The target is the small subunit of acetolactate synthase: MLHVPQPRGERPMKSHYSDAPQAQPVARHTLAVLVDNEPGVLARISGMFSGRGYNIESLTVSETEHEQHRSRITIVTSGTAGVIEQIKAQLERLVPVHRVDDLTTHGEALERELALVKVVGRGDHRVEALRLAQAFGARTVDATLNSFIFEYTGTIDEVERFIKVMAEAGLVEVARTGIAALIRGSEGL

The starting design is a minibinder of 65 residues: MSLSELLKSIKEEAEEIAEKYGLDAAQAYMKEQAYENLRIPGIKVILELRIKVGKRTYPLISSVR

The two are predicted to dock like this:
């Protein structure tokens, strides 16, 4: 009779119960970067992203409200959680960078984007465009006999949804600002 | 020149331009300054400043690529 040796089956990996490797989700993150009063900071940030192949969707340069010798740079980037942590760590090592905060992971972050949307139409089409914009709570900021410009502010998803709807109502032009983001409450950056 | 010094300079000049020639002229100035001083090839860069004209404050936004 045969004595079969013990099976050679060791599990190759303990974390997997599927046939495919589990991919970390790619998510959009908004990073608030405070930079000190030194020259060349934008070039250093862009060089770091370019040299490592990180993605930048947009970069916003604005004044700070708190300290006049500092500037705020808001970076919208996408990546897995691990990539985002690497980006944050690399930014924090740049000498002129005072602080980096991932506003997306706070859970209490307020993120807003403004869009201007121009639509053209006459008669019933013009009335429909106005009705749809009002349903979204968009503000009419310009009007002619056959056109409107609507101002709409919301999250990225809300702005994209508004633009998609207005594309069916005579949209001819869109201008988007990019995201402004702050943590909620009394804490400052 | 640091970034904060650059932004302050652009803001102050834009405020003077807006007083004399209106917000559209200030917007054009900001776009030129963003192109000259803030452009990073391949990246959408947005300049956002609050411009005070009289007692009102206007958010002006320019983007460059």

The site centres on a target strand running from Glu57 to Ser62. The binder lays its own first strand alongside, with Lys44, Ile46 and Glu48 forming backbone hydrogen bonds to target Leu59 and Val61. Nearby, the start of the binder's first helix meets the target loop around Asn37, and binder Leu3 sits in a largely hydrophobic pocket lined by target Val41, Leu42, Val61, Ser71 and Ile73. Target Glu63 and Glu65 form an acidic edge, met by binder Lys11 and Arg50.

Every structure and every shift in binding here comes from computation, with nothing measured at the bench. Each round starts from the best design so far, called the reference, and is judged against it. Mutations always refer to the binder.

Round 1 makes the mutation p.Ser2Gly, and predicted binding is greatly improved relative to the starting design. Binder Ser2, just ahead of the first helix, hydrogen bonds to target Asn37 and rests against it and Glu38. Glycine only grazes this loop, but its neighbours engage more closely: the backbones of binder Leu3 and Ser4 both gain hydrogen bonds to target Asn37. A plausible reading is that removing the side chain and freeing the backbone lets the tip of the helix settle against the loop. The gain comes even though binder Leu3 loses touch with target Leu42 and binder Arg50 loses its salt bridge to target Glu65. This variant becomes the reference.

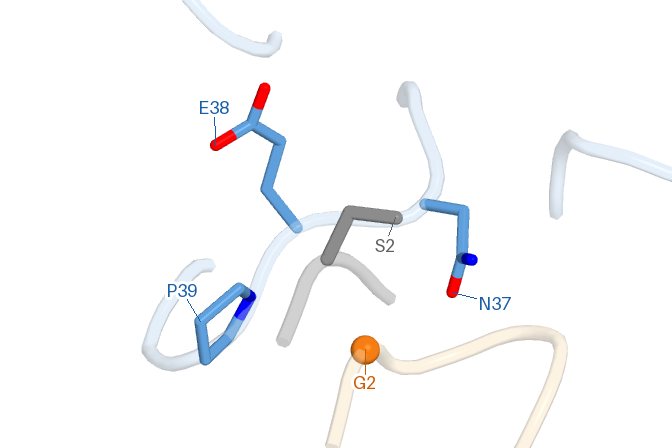
The site of p.Ser2Gly, with the old residue in gray, the new one in orange, and target Asn37, Glu38 and Pro39 in blue. Here and below, any dashes link polar atoms that lie close in one sampled model; the discussion ignores those that don't recur across predictions.

Once p.Lys55Asp is introduced in round 2, the design is predicted to be neither a tighter nor a weaker binder. Position 55 lies in a binder loop, where neither lysine nor aspartate keeps a lasting contact with the target, which probably explains why reversing the charge matters so little. The salt bridge from binder Arg50 to target Glu65 returns without evident benefit. The reference keeps Lys55.

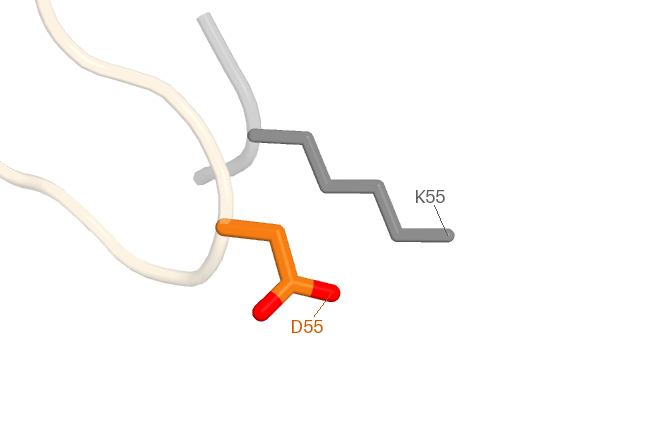
The site of p.Lys55Asp, with no target residue near enough to draw.

Round 3 takes up p.Leu3Ile + p.Ile61Gly, and the binder is expected to hold the target far more loosely. In the reference, the side chain of binder Leu3 nestles among target Val41, Val61, Ser71 and Ile73, while Ile61, on the binder's second strand, lies against target Arg176 and Thr177. The variant cannot be placed reliably on the target, so there are no new contacts to interpret. Isoleucine branches closer to the backbone than leucine and may fit the pocket poorly, while glycine removes a packing surface and tends to destabilize strands. Either could be responsible, and neither is kept.

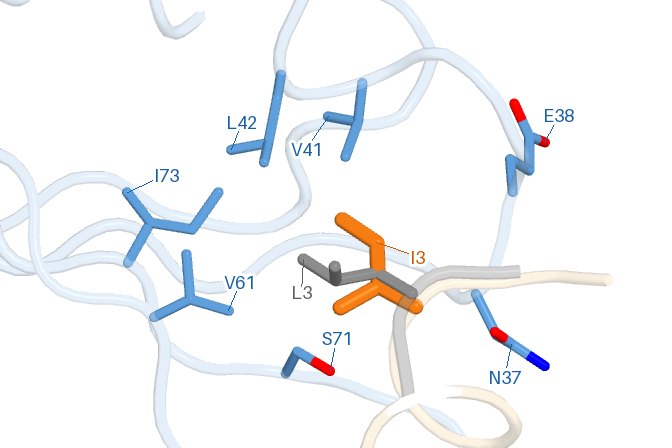
A view of p.Leu3Ile among target Asn37, Glu38, Val41, Leu42, Val61, Ser71 and Ile73.

In round 4 a single change is made to the binder, p.Leu3Tyr, and the modelled outcome is a steep decline in binding. Where leucine fills the pocket and its backbone bonds to target Asn37, the tyrosine variant yields no trustworthy bound arrangement. Here the effect belongs to position 3 alone. The aromatic ring is probably too bulky for the space, and its hydroxyl would need a partner in mostly nonpolar surroundings. Leu3 stays.

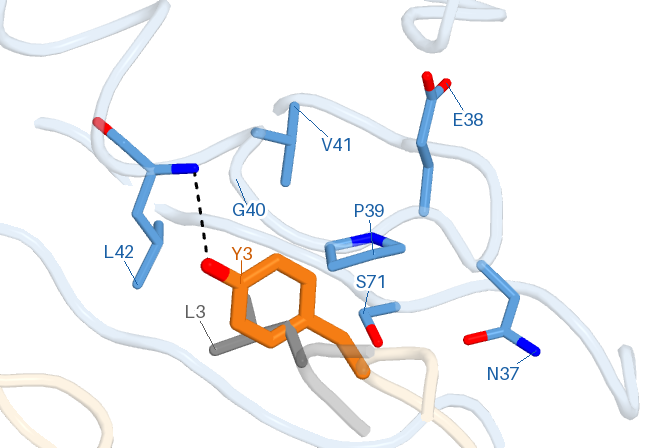
The mutation p.Leu3Tyr beside the target stretch from Asn37 to Leu42 and target Ser71.

With p.Leu49Phe in place for round 5, computed binding is much weaker than for the reference. Leu49 belongs to the binder's first strand and leans on target Glu63, just past the paired backbones. With phenylalanine, the binder's position becomes uncertain. That modest contact hardly explains so large a loss, although the rigid ring might crowd the interface or upset the binder's own packing. The mutation is dropped.

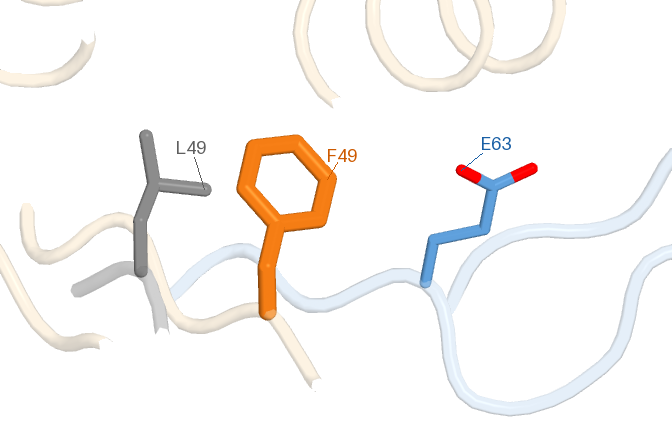
The mutation p.Leu49Phe next to target Glu63.

As far as predicted binding goes, p.Met1Leu + p.Arg56Trp in round 6 is neutral. The binder's first residue only brushes target Pro39, whether it is methionine or leucine. Position 56, on the binder's second strand, has no consistent partner on the target as either arginine or tryptophan. A large hydrophobic side chain seems to earn nothing when it has no target surface to cover, and the reference is unchanged.

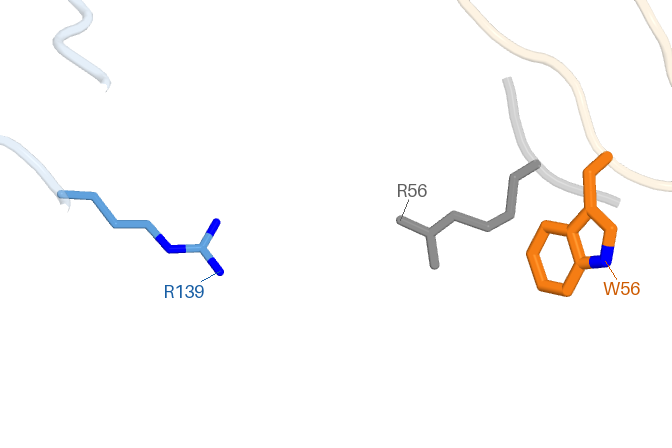
A view of p.Arg56Trp with target Arg139.

Round 7 brings p.Ser4Leu + p.Glu48His, and predicted binding is weakened relative to the reference. Binder Ser4 hydrogen bonds to target Asn37 through both backbone and side chain, and touches target Arg70. Leucine keeps the backbone bond and adds one to target Ser71, but lacks the hydroxyl and rests on target His69 in place of Arg70. Its helix neighbours also lose contacts: binder Leu3 with target Val41, the binder Glu5 backbone with target Asn37, and binder Leu7 with target Ser62. Farther away, binder Ile43 picks up target Phe49.

On the binder's strand, His48 preserves the glutamate's backbone pairing with target Val61 and its contact with target Thr177. The pattern suggests that a bulky residue at position 4 nudges the helix out of place, though the two mutations are not separated here. Neither is carried forward.

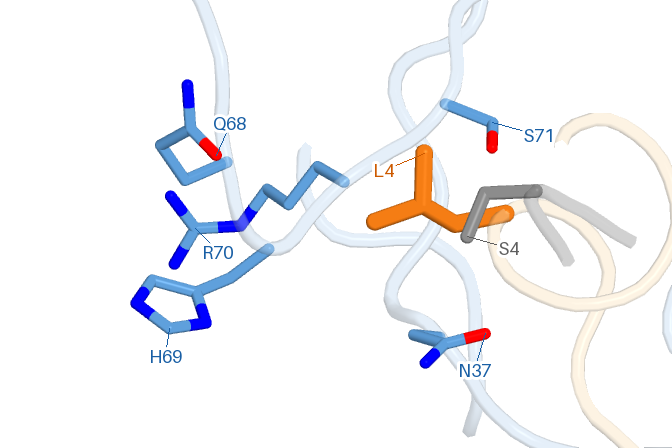
The mutation p.Ser4Leu with target Asn37 and Gln68 through Ser71.

Once p.Leu3Val is introduced in round 8, the design becomes a far weaker binder in the prediction. No dependable complex emerges. Valine is hydrophobic but shorter than leucine, so it probably cannot reach as far toward target Val61 and Ile73, and its branch next to the backbone is less comfortable in a helix. Taken with tyrosine, and less directly with isoleucine, this suggests that the pocket selects for shape as well as greasiness. The reference retains leucine.

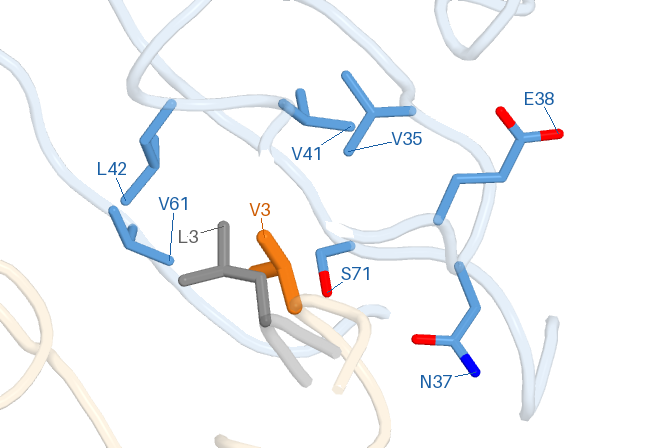
A view of p.Leu3Val among target Val35, Asn37, Glu38, Val41, Leu42, Val61 and Ser71.

In round 9, the p.Ser4Leu + p.Ile46Leu variant is modelled as binding the target much more loosely. Binder Leu4 again trades target Arg70 for His69 and bonds to target Asn37 through its backbone only. In the binder's first strand, Leu46 keeps the isoleucine's backbone bonds to target Leu59 and Val61 and still lies against target Thr60. The binder as a whole shifts, however, and its Glu5 and Leu7 no longer rest on target Asn37 and Ser62, respectively. Leucine favors strands less than isoleucine does, which might compound crowding at position 4, but the contacts do not apportion the loss. Both mutations are set aside.

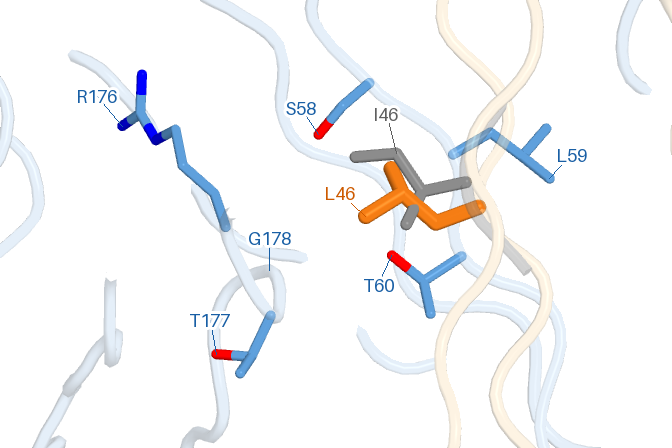
The mutation p.Ile46Leu with target Ser58 through Thr60 and Arg176 through Gly178.

Round 10 changes the binder by p.Val45Tyr + p.Glu48Gly, and the computed outcome is a sharp fall in binding. Both positions lie in the binder's first strand, where Val45 lightly touches target Leu59 and Val61, and Glu48 pairs with the backbone of target Val61 and meets target Thr177. The variant has no reliable placement. Glycine can still make backbone hydrogen bonds, but its flexibility may loosen the strand, and tyrosine may not fit where valine does. The reference stands.

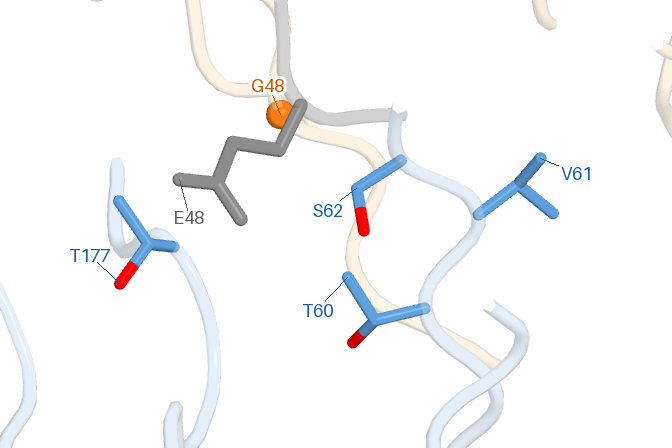
The mutation p.Glu48Gly, with the variant overlaid on the earlier design's pose, near target Thr60, Val61, Ser62 and Thr177.

With p.Ile46Val + p.Leu49Pro in place in round 11, binding is expected to be far weaker than for the reference. Binder Ile46 normally pairs with the target strand and covers its Thr60, while binder Leu49 meets target Glu63. The new complex is too uncertain to show what survives. Valine is a mild trim that suits a strand, whereas proline lacks an amide hydrogen and distorts regular strand geometry. Chemistry makes proline the likelier cause, but it is not tested alone, and the pair is discarded.

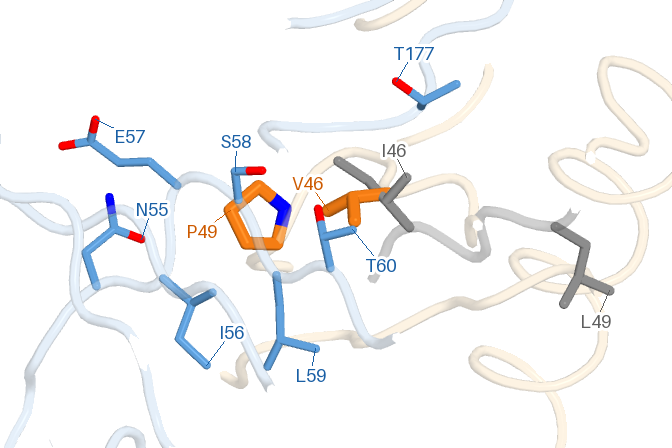
A view of p.Ile46Val + p.Leu49Pro with target Asn55 through Thr60 and Thr177.

For modelled binding, round 12's p.Lys44Arg + p.Pro59Arg is neutral. Binder Lys44, just before the first strand, bonds backbone to backbone with target Leu59 and lies along target Ser58. Arginine gives up the Ser58 contact but keeps the backbone bond, which may be the part that counts. Position 59, on the binder's second strand, does not engage the target before or after. Neither mutation is retained.

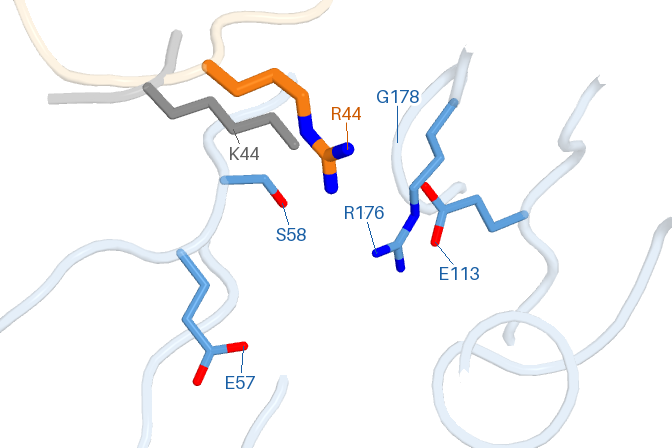
The mutation p.Lys44Arg with target Glu57, Ser58, Glu113, Arg176 and Gly178.

Round 13 makes p.Glu5Asp + p.Ser62Val, and predicted binding is improved relative to the reference. Binder Glu5, in the first turn of the helix, bonds to target Asn37 through its backbone and otherwise just rests against it. Aspartate keeps that bond and adds one from its side chain, plausibly because the shorter arm holds the carboxylate at a suitable distance from the asparagine amide. The salt bridge from binder Arg50 to target Glu65 also reappears. Binder position 62 has no lasting target contact in either form, but valine could stabilize the second strand, so the credit cannot go to aspartate alone. Both mutations enter the reference.

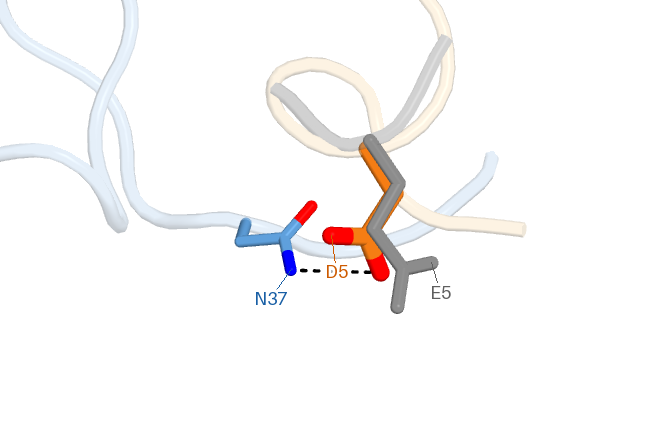
The mutation p.Glu5Asp beside target Asn37.

Once p.Ser4Ala + p.Pro59Leu is introduced in round 14, the design is predicted to become a tighter binder. Binder Ala4 loses the serine's side-chain hydrogen bond to target Asn37, yet keeps the backbone bonds to target Asn37 and Ser71 and the fit against target Asn37, His69 and Arg70. The hydroxyl thus appears dispensable, and the comparison with leucine points to small size as the useful feature. Alanine also favors helices. Binder Leu59 forms no persistent target contact, though replacing proline may make its strand more regular. Elsewhere, binder Arg50 gains a hydrogen bond to the backbone of target Thr64. Either mutation may contribute, and both are carried forward.

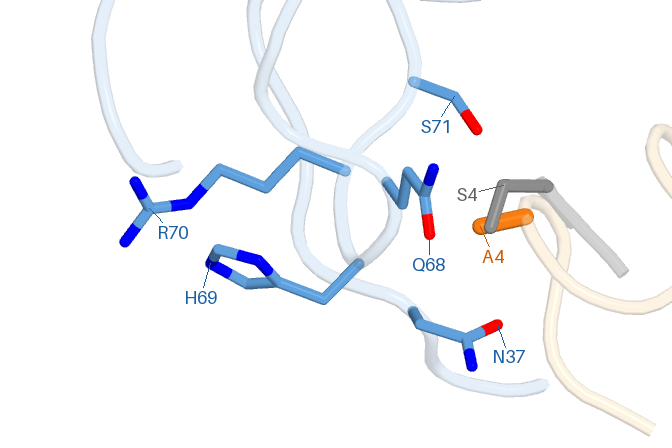
A view of p.Ser4Ala with target Asn37, Gln68, His69, Arg70 and Ser71.

As far as computed binding goes, p.Lys8Arg in round 15 is neutral. Lys8, on the binder's first helix, has no stable partner on the target, whereas arginine reaches the backbone of target Gln68 and forms a hydrogen bond. Such a bond may barely repay the cost of displacing water and ordering a long side chain. The reference keeps Lys8.

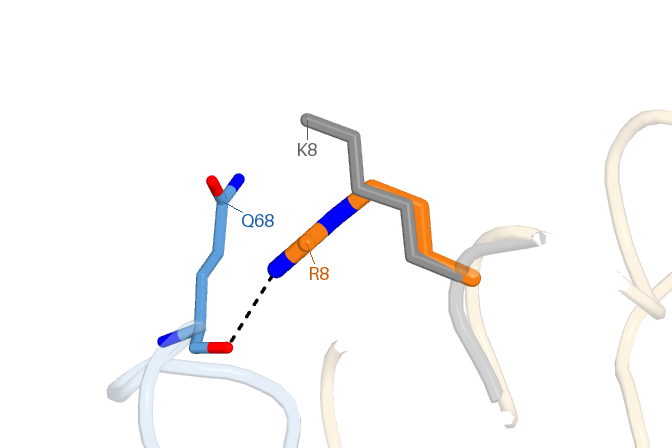
The mutation p.Lys8Arg next to target Gln68.

The best design overall comes from round 14. It carries p.Ser2Gly + p.Ser4Ala + p.Glu5Asp + p.Pro59Leu + p.Ser62Val, has a confidently modelled interface, and is predicted to bind far better than the starting design.

Its sequence is: MGLADLLKSIKEEAEEIAEKYGLDAAQAYMKEQAYENLRIPGIKVILELRIKVGKRTYLLIVSVR

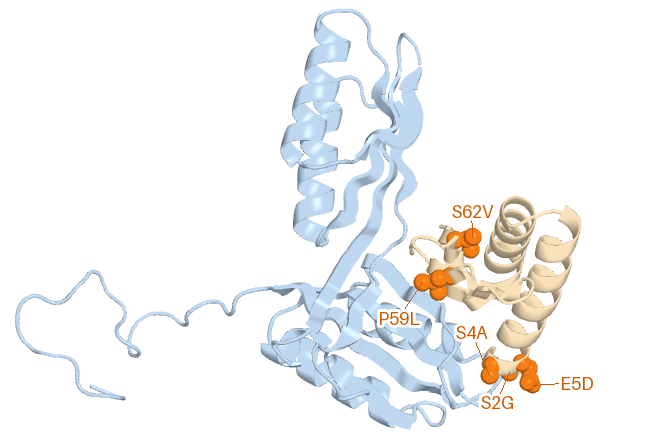
The whole final complex, with the target in pale blue, the binder in pale orange, and the side chains that differ from the start as orange spheres.

The predictions favor a binder whose first helix begins snugly against target Asn37, with the backbones of binder residues 3 to 5 hydrogen bonding to it. Glycine at binder position 2 has the clearest support. Alanine at 4 and aspartate at 5 suit the same spot, although each arrives with a second-strand mutation that may help the fold. Position 3 calls for leucine, reaching target Val61, Ser71 and Ile73. Both larger and smaller replacements fare badly there, and both variants with bulky leaucine-sized side chains at position 4 lose ground.

The predictions also favor an undisturbed strand, with binder residues 44, 46 and 48 paired to the backbone of target Leu59 and Val61. Lysine or arginine serves at binder position 44. It is safest to keep binder Val45, Ile46, Leu49 and Ile61, and to avoid introducing glycine, proline or aromatic rings where the binder's strands meet the target. Around this core, the best design sets its hydrophobic Leu7, Leu38, Ile40 and Ile43 against the target, and its basic Lys11 and Arg50 against the acidic edge at target Glu63 and Glu65, though no round tests these directly. The changes tried at peripheral binder positions 1, 8, 55 and 56 leave predicted binding about where it was, even when one adds a hydrogen bond.